Researcher: A phenylalanine near the end of the target's chain, where a helix gives way to a loop, marks this site. The target is a DUF86 domain-containing protein from Actinomycetota, and the design is a 93-residue minibinder.

Target sequence: MEIRVAKELLHVQRWLAVAASIVAKGADDYHADEVAQEAGDSLMIKLGEASKTLAARGVQAPPGVTWSDAAKNREKLAHHYSVVDRDVTWQTLSVALPQWQEALAPLFAEARAEFGINT

Starting design: SESVKKFPEDAEEFVFYYNIFMNQYNGGASKSTLTKTFKTVLAVKRKVTDIATTIIFDDPEADDKILEKVRIRGRELAAMFRLAKSNYEKSQQ

Predicted structure:
């Protein structure tokens, strides 16, 4: 695995863990917390940018992950910031991203092994 | 950065305790002695892993040359740790 690909995958793993912490507080807390909403939007932008980078470097997306869909979502958020649908973002955080974590877990393990940081 | 400077030092500390553990294991040391030394090996491995993680994620001075050094050294230490862990587990059977 190329070192820049491994680094990008490790960033994705970290950002998915942050998303999981937002989700763990529940939908009611997310919809009442503007800080969590802004953090969720930032995570979507970061994941979309990482998806674009991984696709450009020829990383094969596992079943259930589509790099281009995440990249397109990032483009929408970056250009339509004032009209973000909080229910759609919550669905992405709470359903899609846990599926990403599960699908990408083998690649995350390979990326950590690249630096010898598996336990 | 402090993490980049600290990483080689902590890597050398790991190798120091790894060699102590391996000498004890090869010399037939007791289960109790091996357990004490392996706990230290494990603790230093975790410390090195934490510093490597900080360099990879958070260090703006970590260019490709620094990341390559962390990669090479990290893989060397991981291989040593796998051997020490395997020998420790055998000693406890």
């Amino acid at each position: 695995m190329e070192i820049r690909v491994a680094k990008e995958l490790l960033h994705v793993q970290r950002w998915l863990a942050v998303a999981a912490s937002i989700v763990a507080k529940g939908a009611d807390d997310y919809h009442a917390d503007e800080v969590a909403q802004e953090a969720g939007d930032s995570l979507m932008i970061k994941l979309g940018e990482a998806s674009k980078t991984l696709a450009a470097r020829g990383v094969q997306a596992p079943p259930g992950v589509t790099w281009s869909d995440a990249a397109k979502n990032r483009e929408k958020l970056a250009h339509h910031y004032s009209v973000v649908d909080r229910d759609v973002t919550w669905q992405t955080l709470s359903v899609a991203l846990p599926q990403w974590q599960e699908a990408l877990a083998p690649l995350f393990a390979e990326a950590r092994a690249e630096f010898g940081i598996n336990t | 950065s402090e993490s980049v400077k600290k990483f080689p030092e902590d890597a050398e500390e790991f190798v120091f305790y790894y060699n102590i553990f391996m000498n004890q294991y090869n010399g037939g040391a007791s289960k109790s002695t091996l357990t004490k030394t392996f706990k230290t090996v494990l603790a230093v491995k975790r410390k090195v892993t934490d510093i490597a993680t900080t360099i990879i994620f958070d260090d703006p001075e970590a260019d490709d040359k620094i990341l390559e050094k962390v990669r090479i050294r990290g893989r060397e230490l991981a291989a040593m740790f796998r051997l020490a862990k395997s020998n420790y587990e055998k000693s406890q059977q």

How do the two meet?

Modeller: All structures and binding outcomes here are computed, with no experimental measurement behind them. Binder helices 2 and 3 cover that phenylalanine, F115, its neighbours, and a helical stretch of the target from I3 to R14. Binder K45 hydrogen-bonds to the backbone of target G116, and binder D58 forms a salt bridge with target R14.

Researcher: Is D64->Y, in binder helix 3, harmful or helpful to the complex?

Modeller: Neither; it is predicted to be roughly neutral. The aspartate's salt bridge with target R4 gives way to tyrosine packing against target I3 and R4, while binder L67 loses touch with I3. The gains and losses may cancel, and the starting design stays.

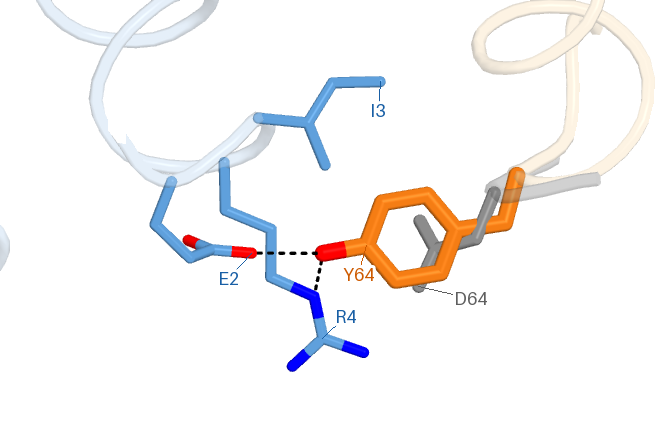
D64->Y, with the old side chain in gray, the new one in orange and target E2, I3 and R4 in blue. Only one of the repeated predictions is pictured each time, with dashes for its possible hydrogen bonds; a bond that most other predictions lack is treated as absent in the text.

Researcher: Does R71->V, in the same helix, weaken or strengthen the association?

Modeller: It weakens it greatly in the prediction, so R71 stays. The arginine lies against target I3, E114 and F115 and pairs its charge with E114. Valine is short and nonpolar, and the variant has no reliable placement on the target.

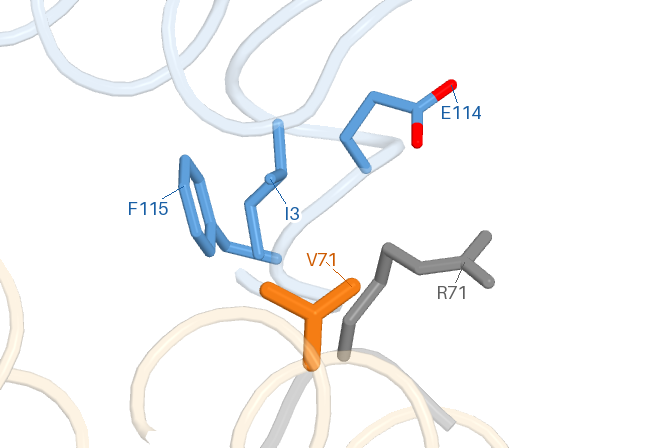
R71->V beside target I3, E114 and F115.

Researcher: Is the G74->W variant predicted to bind more strongly?

Modeller: No, far more weakly, and it is dropped. This helix 3 glycine only grazes target F115 and G116. With tryptophan no convincing complex emerges, perhaps because there is no room for a large ring.

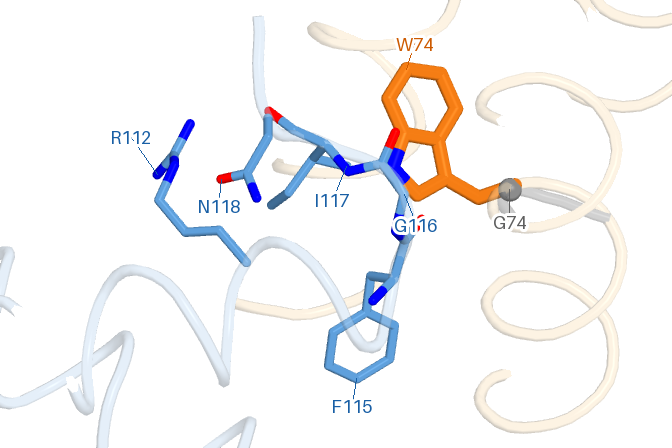
G74->W laid onto the earlier design's pose, near target F115, G116 and I117.

Researcher: Is T53->L, in binder helix 2, harmful or helpful?

Modeller: Helpful, by prediction, and this becomes the best design so far. Threonine hardly reaches target I117, whereas leucine rests against it, plausibly because a longer nonpolar side chain suits an isoleucine partner. Binder I56 also gains contact with target L10, and binder F81 with target T119.

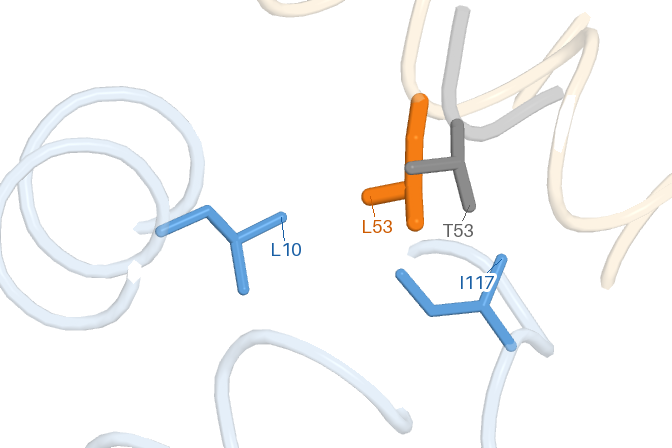
T53->L with target L10 and I117.

Researcher: On that background, does R71->L weaken or strengthen the association?

Modeller: It sharply weakens the modelled association and is not kept. Arginine's contacts with target I3, E114 and F115 give way to an uncertain placement of the binder. Leucine offers nonpolar surface but nothing for the carboxylate of E114, which may be the trouble.

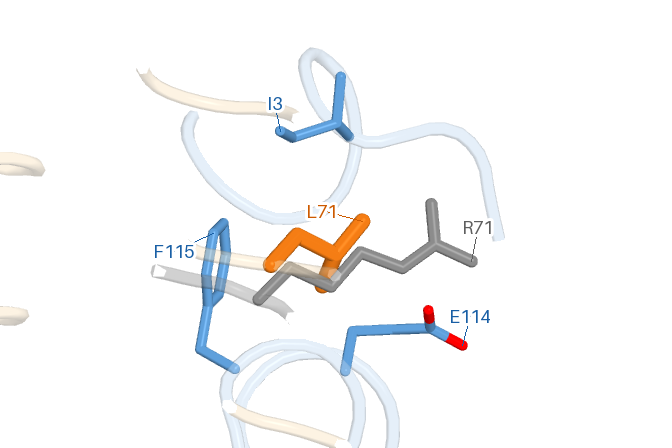
R71->L beside target I3, E114 and F115.

Researcher: Is D64->V expected to make binding stronger?

Modeller: No, predicted binding is comparable, and D64 stays. Valine touches target R4 without the salt bridge. Binder E68 picks up target I3, while binder F81 loses target T119. The charge pair seems dispensable.

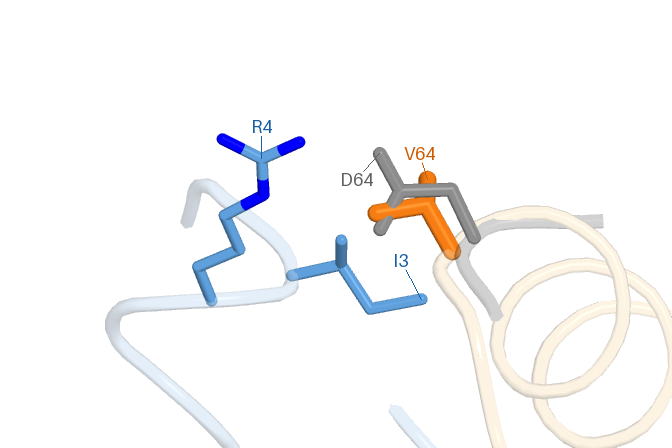
D64->V with target I3 and R4.

Researcher: Does I56->W, in binder helix 2, harm or help the complex?

Modeller: It is predicted to harm it severely, so I56 stays. The isoleucine nestles among target K7, L10 and F115, and the tryptophan variant cannot be placed with confidence. The space between those target residues is probably too tight for it.

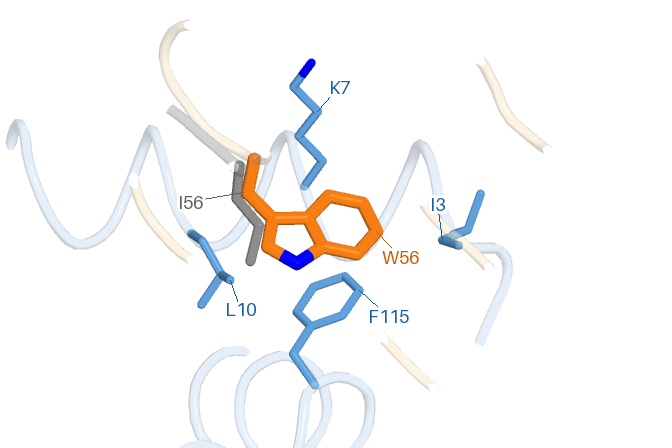
I56->W among target I3, K7, L10 and F115.

Researcher: Does T49->N, also in helix 2, weaken or strengthen the association?

Modeller: It strengthens the predicted association and joins L53 in the best design so far. Threonine simply leans on target I117. Asparagine keeps that contact and hydrogen-bonds to the I117 backbone, while binder L42 now meets target T119. Loops often leave backbone groups free, which may be why an amide suits this spot.

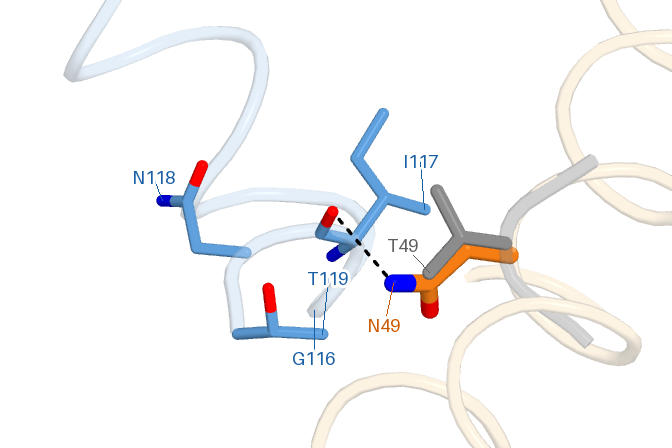
T49->N along target G116, I117, N118 and T119.

Researcher: Is the F57->L variant predicted to bind more strongly?

Modeller: Yes, it is, and it becomes the best design so far. At this helix 2 position, leucine touches target L10, H11 and R14 just as phenylalanine does. Elsewhere, binder L53 switches from target I117 to L10, the backbone of binder I56 hydrogen-bonds to target K7, and binder R75 bonds to the backbone of target E114. The smaller side chain may let the binder settle more snugly.

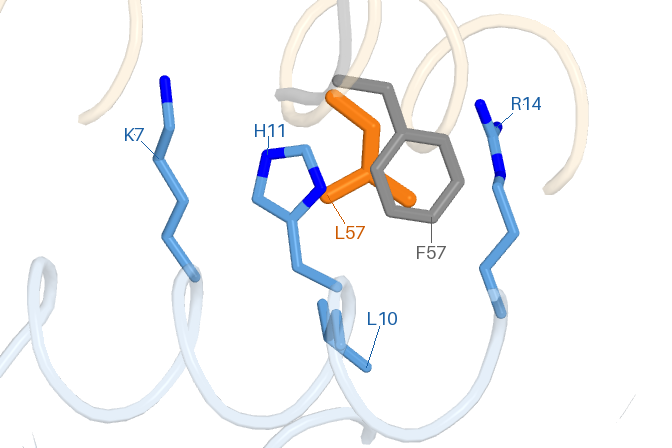
F57->L facing target K7, L10, H11 and R14.

Researcher: Is R75->Y, in binder helix 3, harmful or helpful?

Modeller: Harmful in the prediction, so R75 remains. Arginine forms a salt bridge with target E114 and hydrogen-bonds to the backbone of A113 and E114. Tyrosine retains only the packing against E114, and binder I56 loses target L10. A positive hydrogen-bond donor likely suits this acidic helix end.

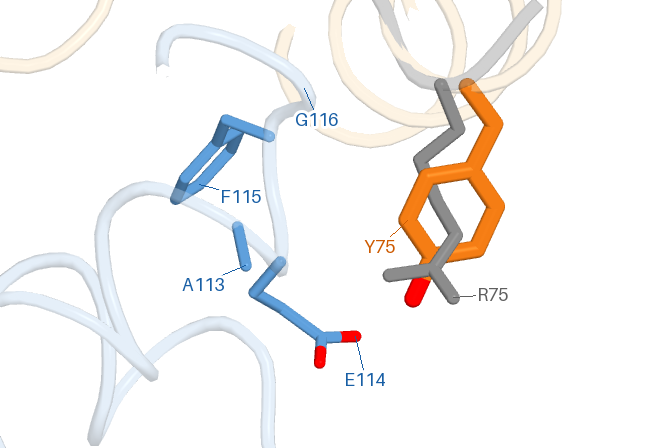
R75->Y near target A113, E114, F115 and G116.

Researcher: Does A52->T, in binder helix 2, weaken or strengthen the association?

Modeller: It does neither, as modelled, and is left out. Threonine makes fuller contact with target I117, which alanine only brushes. Binder L53 moves from target L10 to I117, and binder R75 loses its bond to the backbone of target E114, possibly offsetting the gain.

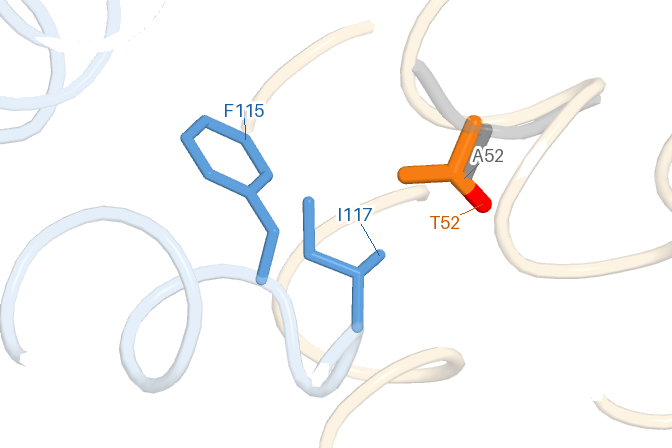
A52->T with target F115 and I117.

Researcher: Is the T54->E variant predicted to bind more strongly?

Modeller: No, it appears comparable, and T54 stays. Neither side chain at this helix 2 position makes lasting contact with the target, so the new charge has no evident partner there.

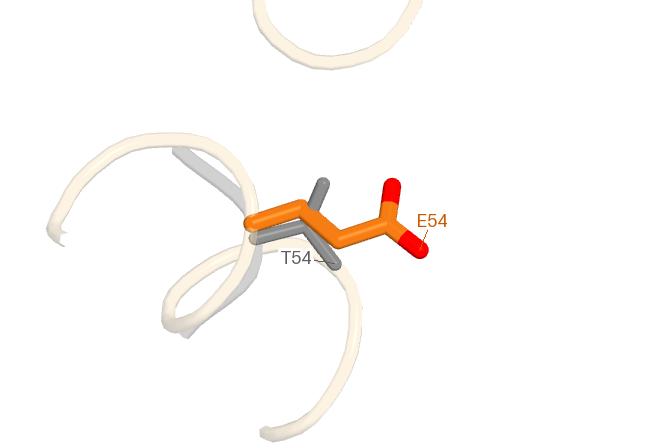
T54->E, with no target residue close enough to be drawn.

Researcher: Is R71->S harmful or helpful to the complex?

Modeller: Neither; the prediction is roughly neutral, and arginine stays. Serine gives up the salt bridge and target I3, but still touches target F115 and hydrogen-bonds to both the side chain and backbone of E114. Binder L53 shifts from target L10 to I117, and binder R75 loses its bond to target A113. Set beside valine and leucine, this suggests that a polar partner for E114 matters more here than charge or length.

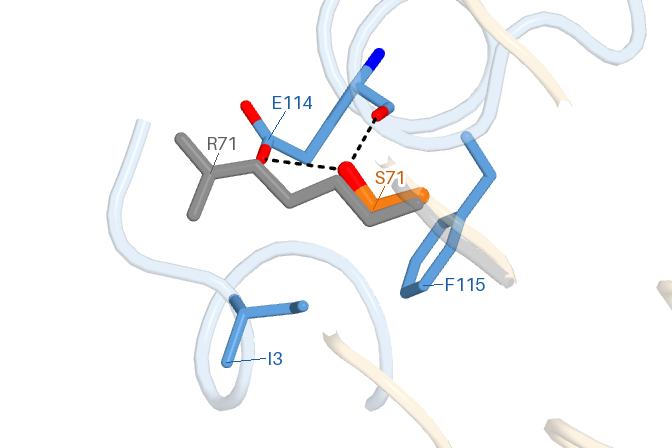
R71->S beside target I3, E114 and F115.

Researcher: Does L57->A weaken or strengthen the association?

Modeller: It weakens the computed association, so L57 is retained. Leucine's packing against target L10, H11 and R14 disappears, and the alanine's backbone hydrogen-bonds to H11 instead. Binder L53 gains target R14 and I117, apparently without making up the loss. Leucine does better than phenylalanine, but alanine seems too small to cover this patch.

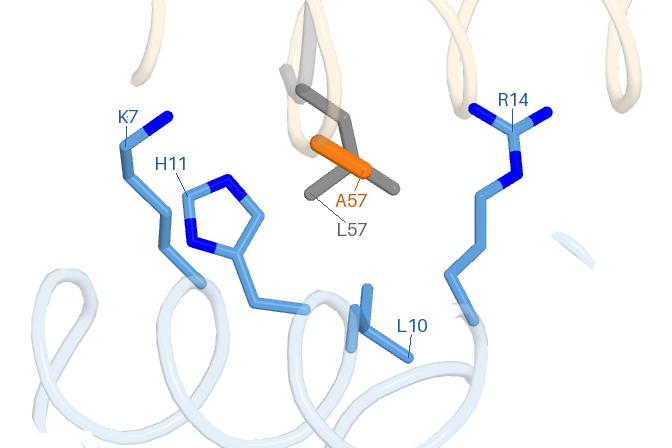
L57->A facing target K7, L10, H11 and R14.

Researcher: Is F81->Y, in binder helix 3, predicted to tighten binding?

Modeller: No, predicted binding is about the same, and F81 stays. Either ring lies against target T119, and the hydroxyl finds no new partner on the target. Binder R75 loses its bond to the backbone of target E114 at no clear cost.

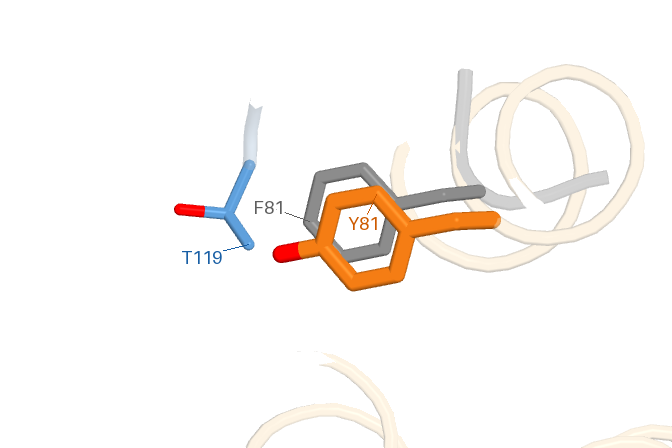
F81->Y next to target T119.

Researcher: Does D64->W harm or help the complex?

Modeller: Neither, by prediction, so it is not carried forward. Tryptophan trades the salt bridge with target R4 for contact across target I3, R4 and K7. As with tyrosine and valine, packing seems to substitute for the charge pair without improving on it.

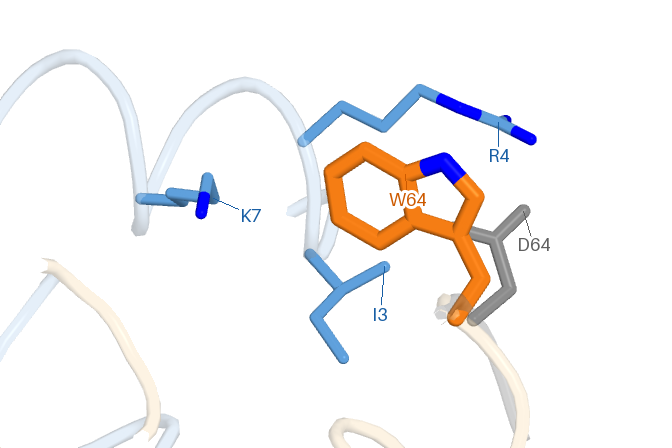
D64->W with target I3, R4 and K7.

Researcher: Does K85->N, in binder helix 3, weaken or strengthen the association?

Modeller: It is expected to do neither, and K85 stays. Lysine only skims target T119, and asparagine has no persistent target contact, so there is probably little to lose.

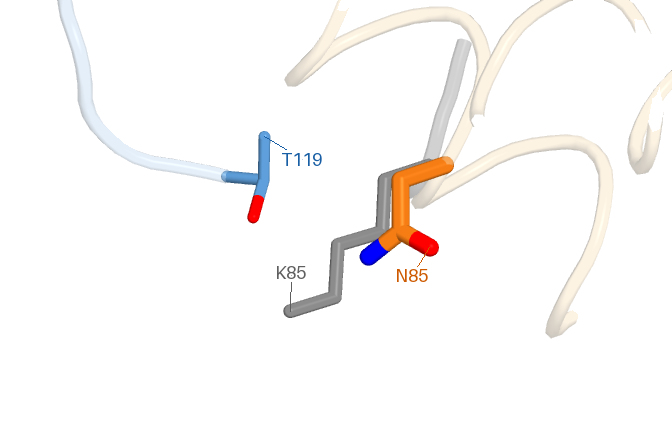
K85->N near target T119.

Researcher: Is the K85->T variant predicted to bind more strongly?

Modeller: No, it too appears comparable and is set aside. Threonine gives up lysine's faint touch on target T119, and binder L42 also loses contact with that residue.

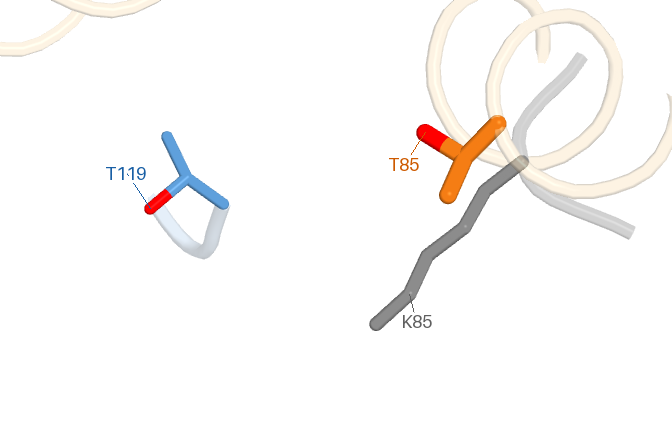
K85->T near target T119.

Researcher: Is L42->Y, in binder helix 2, harmful or helpful?

Modeller: Neither; it is modelled as roughly neutral, and L42 stays. Leucine sits against target T119, whereas tyrosine scarcely meets it. That contact at the tip of the target's chain seems to contribute little.

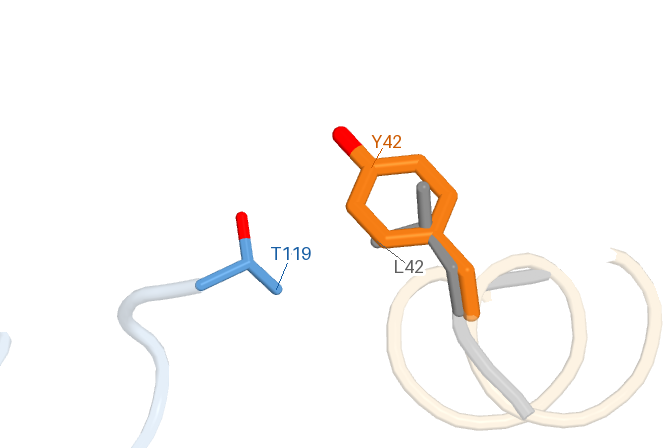
L42->Y next to target T119.

Researcher: Which design is best overall?

Modeller: The one carrying T49->N, T53->L and F57->L. It ranks far above the start, with a confidently predicted interface.

Its sequence is: SESVKKFPEDAEEFVFYYNIFMNQYNGGASKSTLTKTFKTVLAVKRKVNDIALTIILDDPEADDKILEKVRIRGRELAAMFRLAKSNYEKSQQ

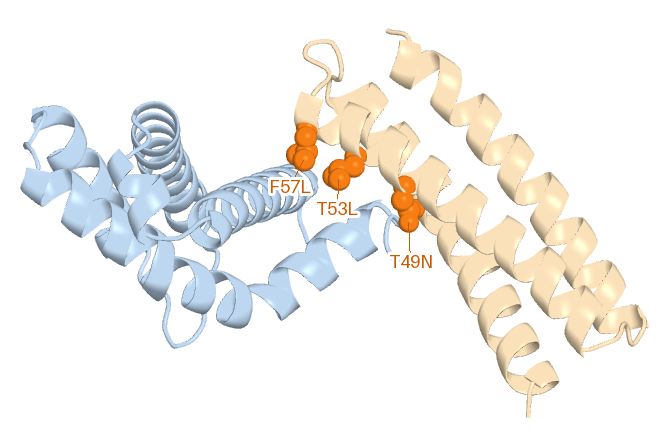
The whole final complex, with the target in pale blue, the binder in pale orange and the side chains that differ from the start as orange spheres.

Researcher: What does this target want from a binder?

Modeller: On binder helix 2, the predictions favor medium-sized aliphatic side chains: L53, I56 and L57 gather around target L10 and together reach K7, H11, R14 and F115. They also favor an amide at binder position 49 to bond with the backbone of target I117. Binder K45, D58 and A78 make contacts too, but no variant tests their worth.

On helix 3, they favor polar partners for target E114: arginine at binder position 75, and arginine or serine at 71. The substitutions tried at binder positions 42, 52, 54, 64, 81 and 85 make little predicted difference. In the binder, the predictions weigh most heavily against tryptophan at 56 or 74 and valine or leucine at 71, and they also disfavor alanine at 57 and tyrosine at 75.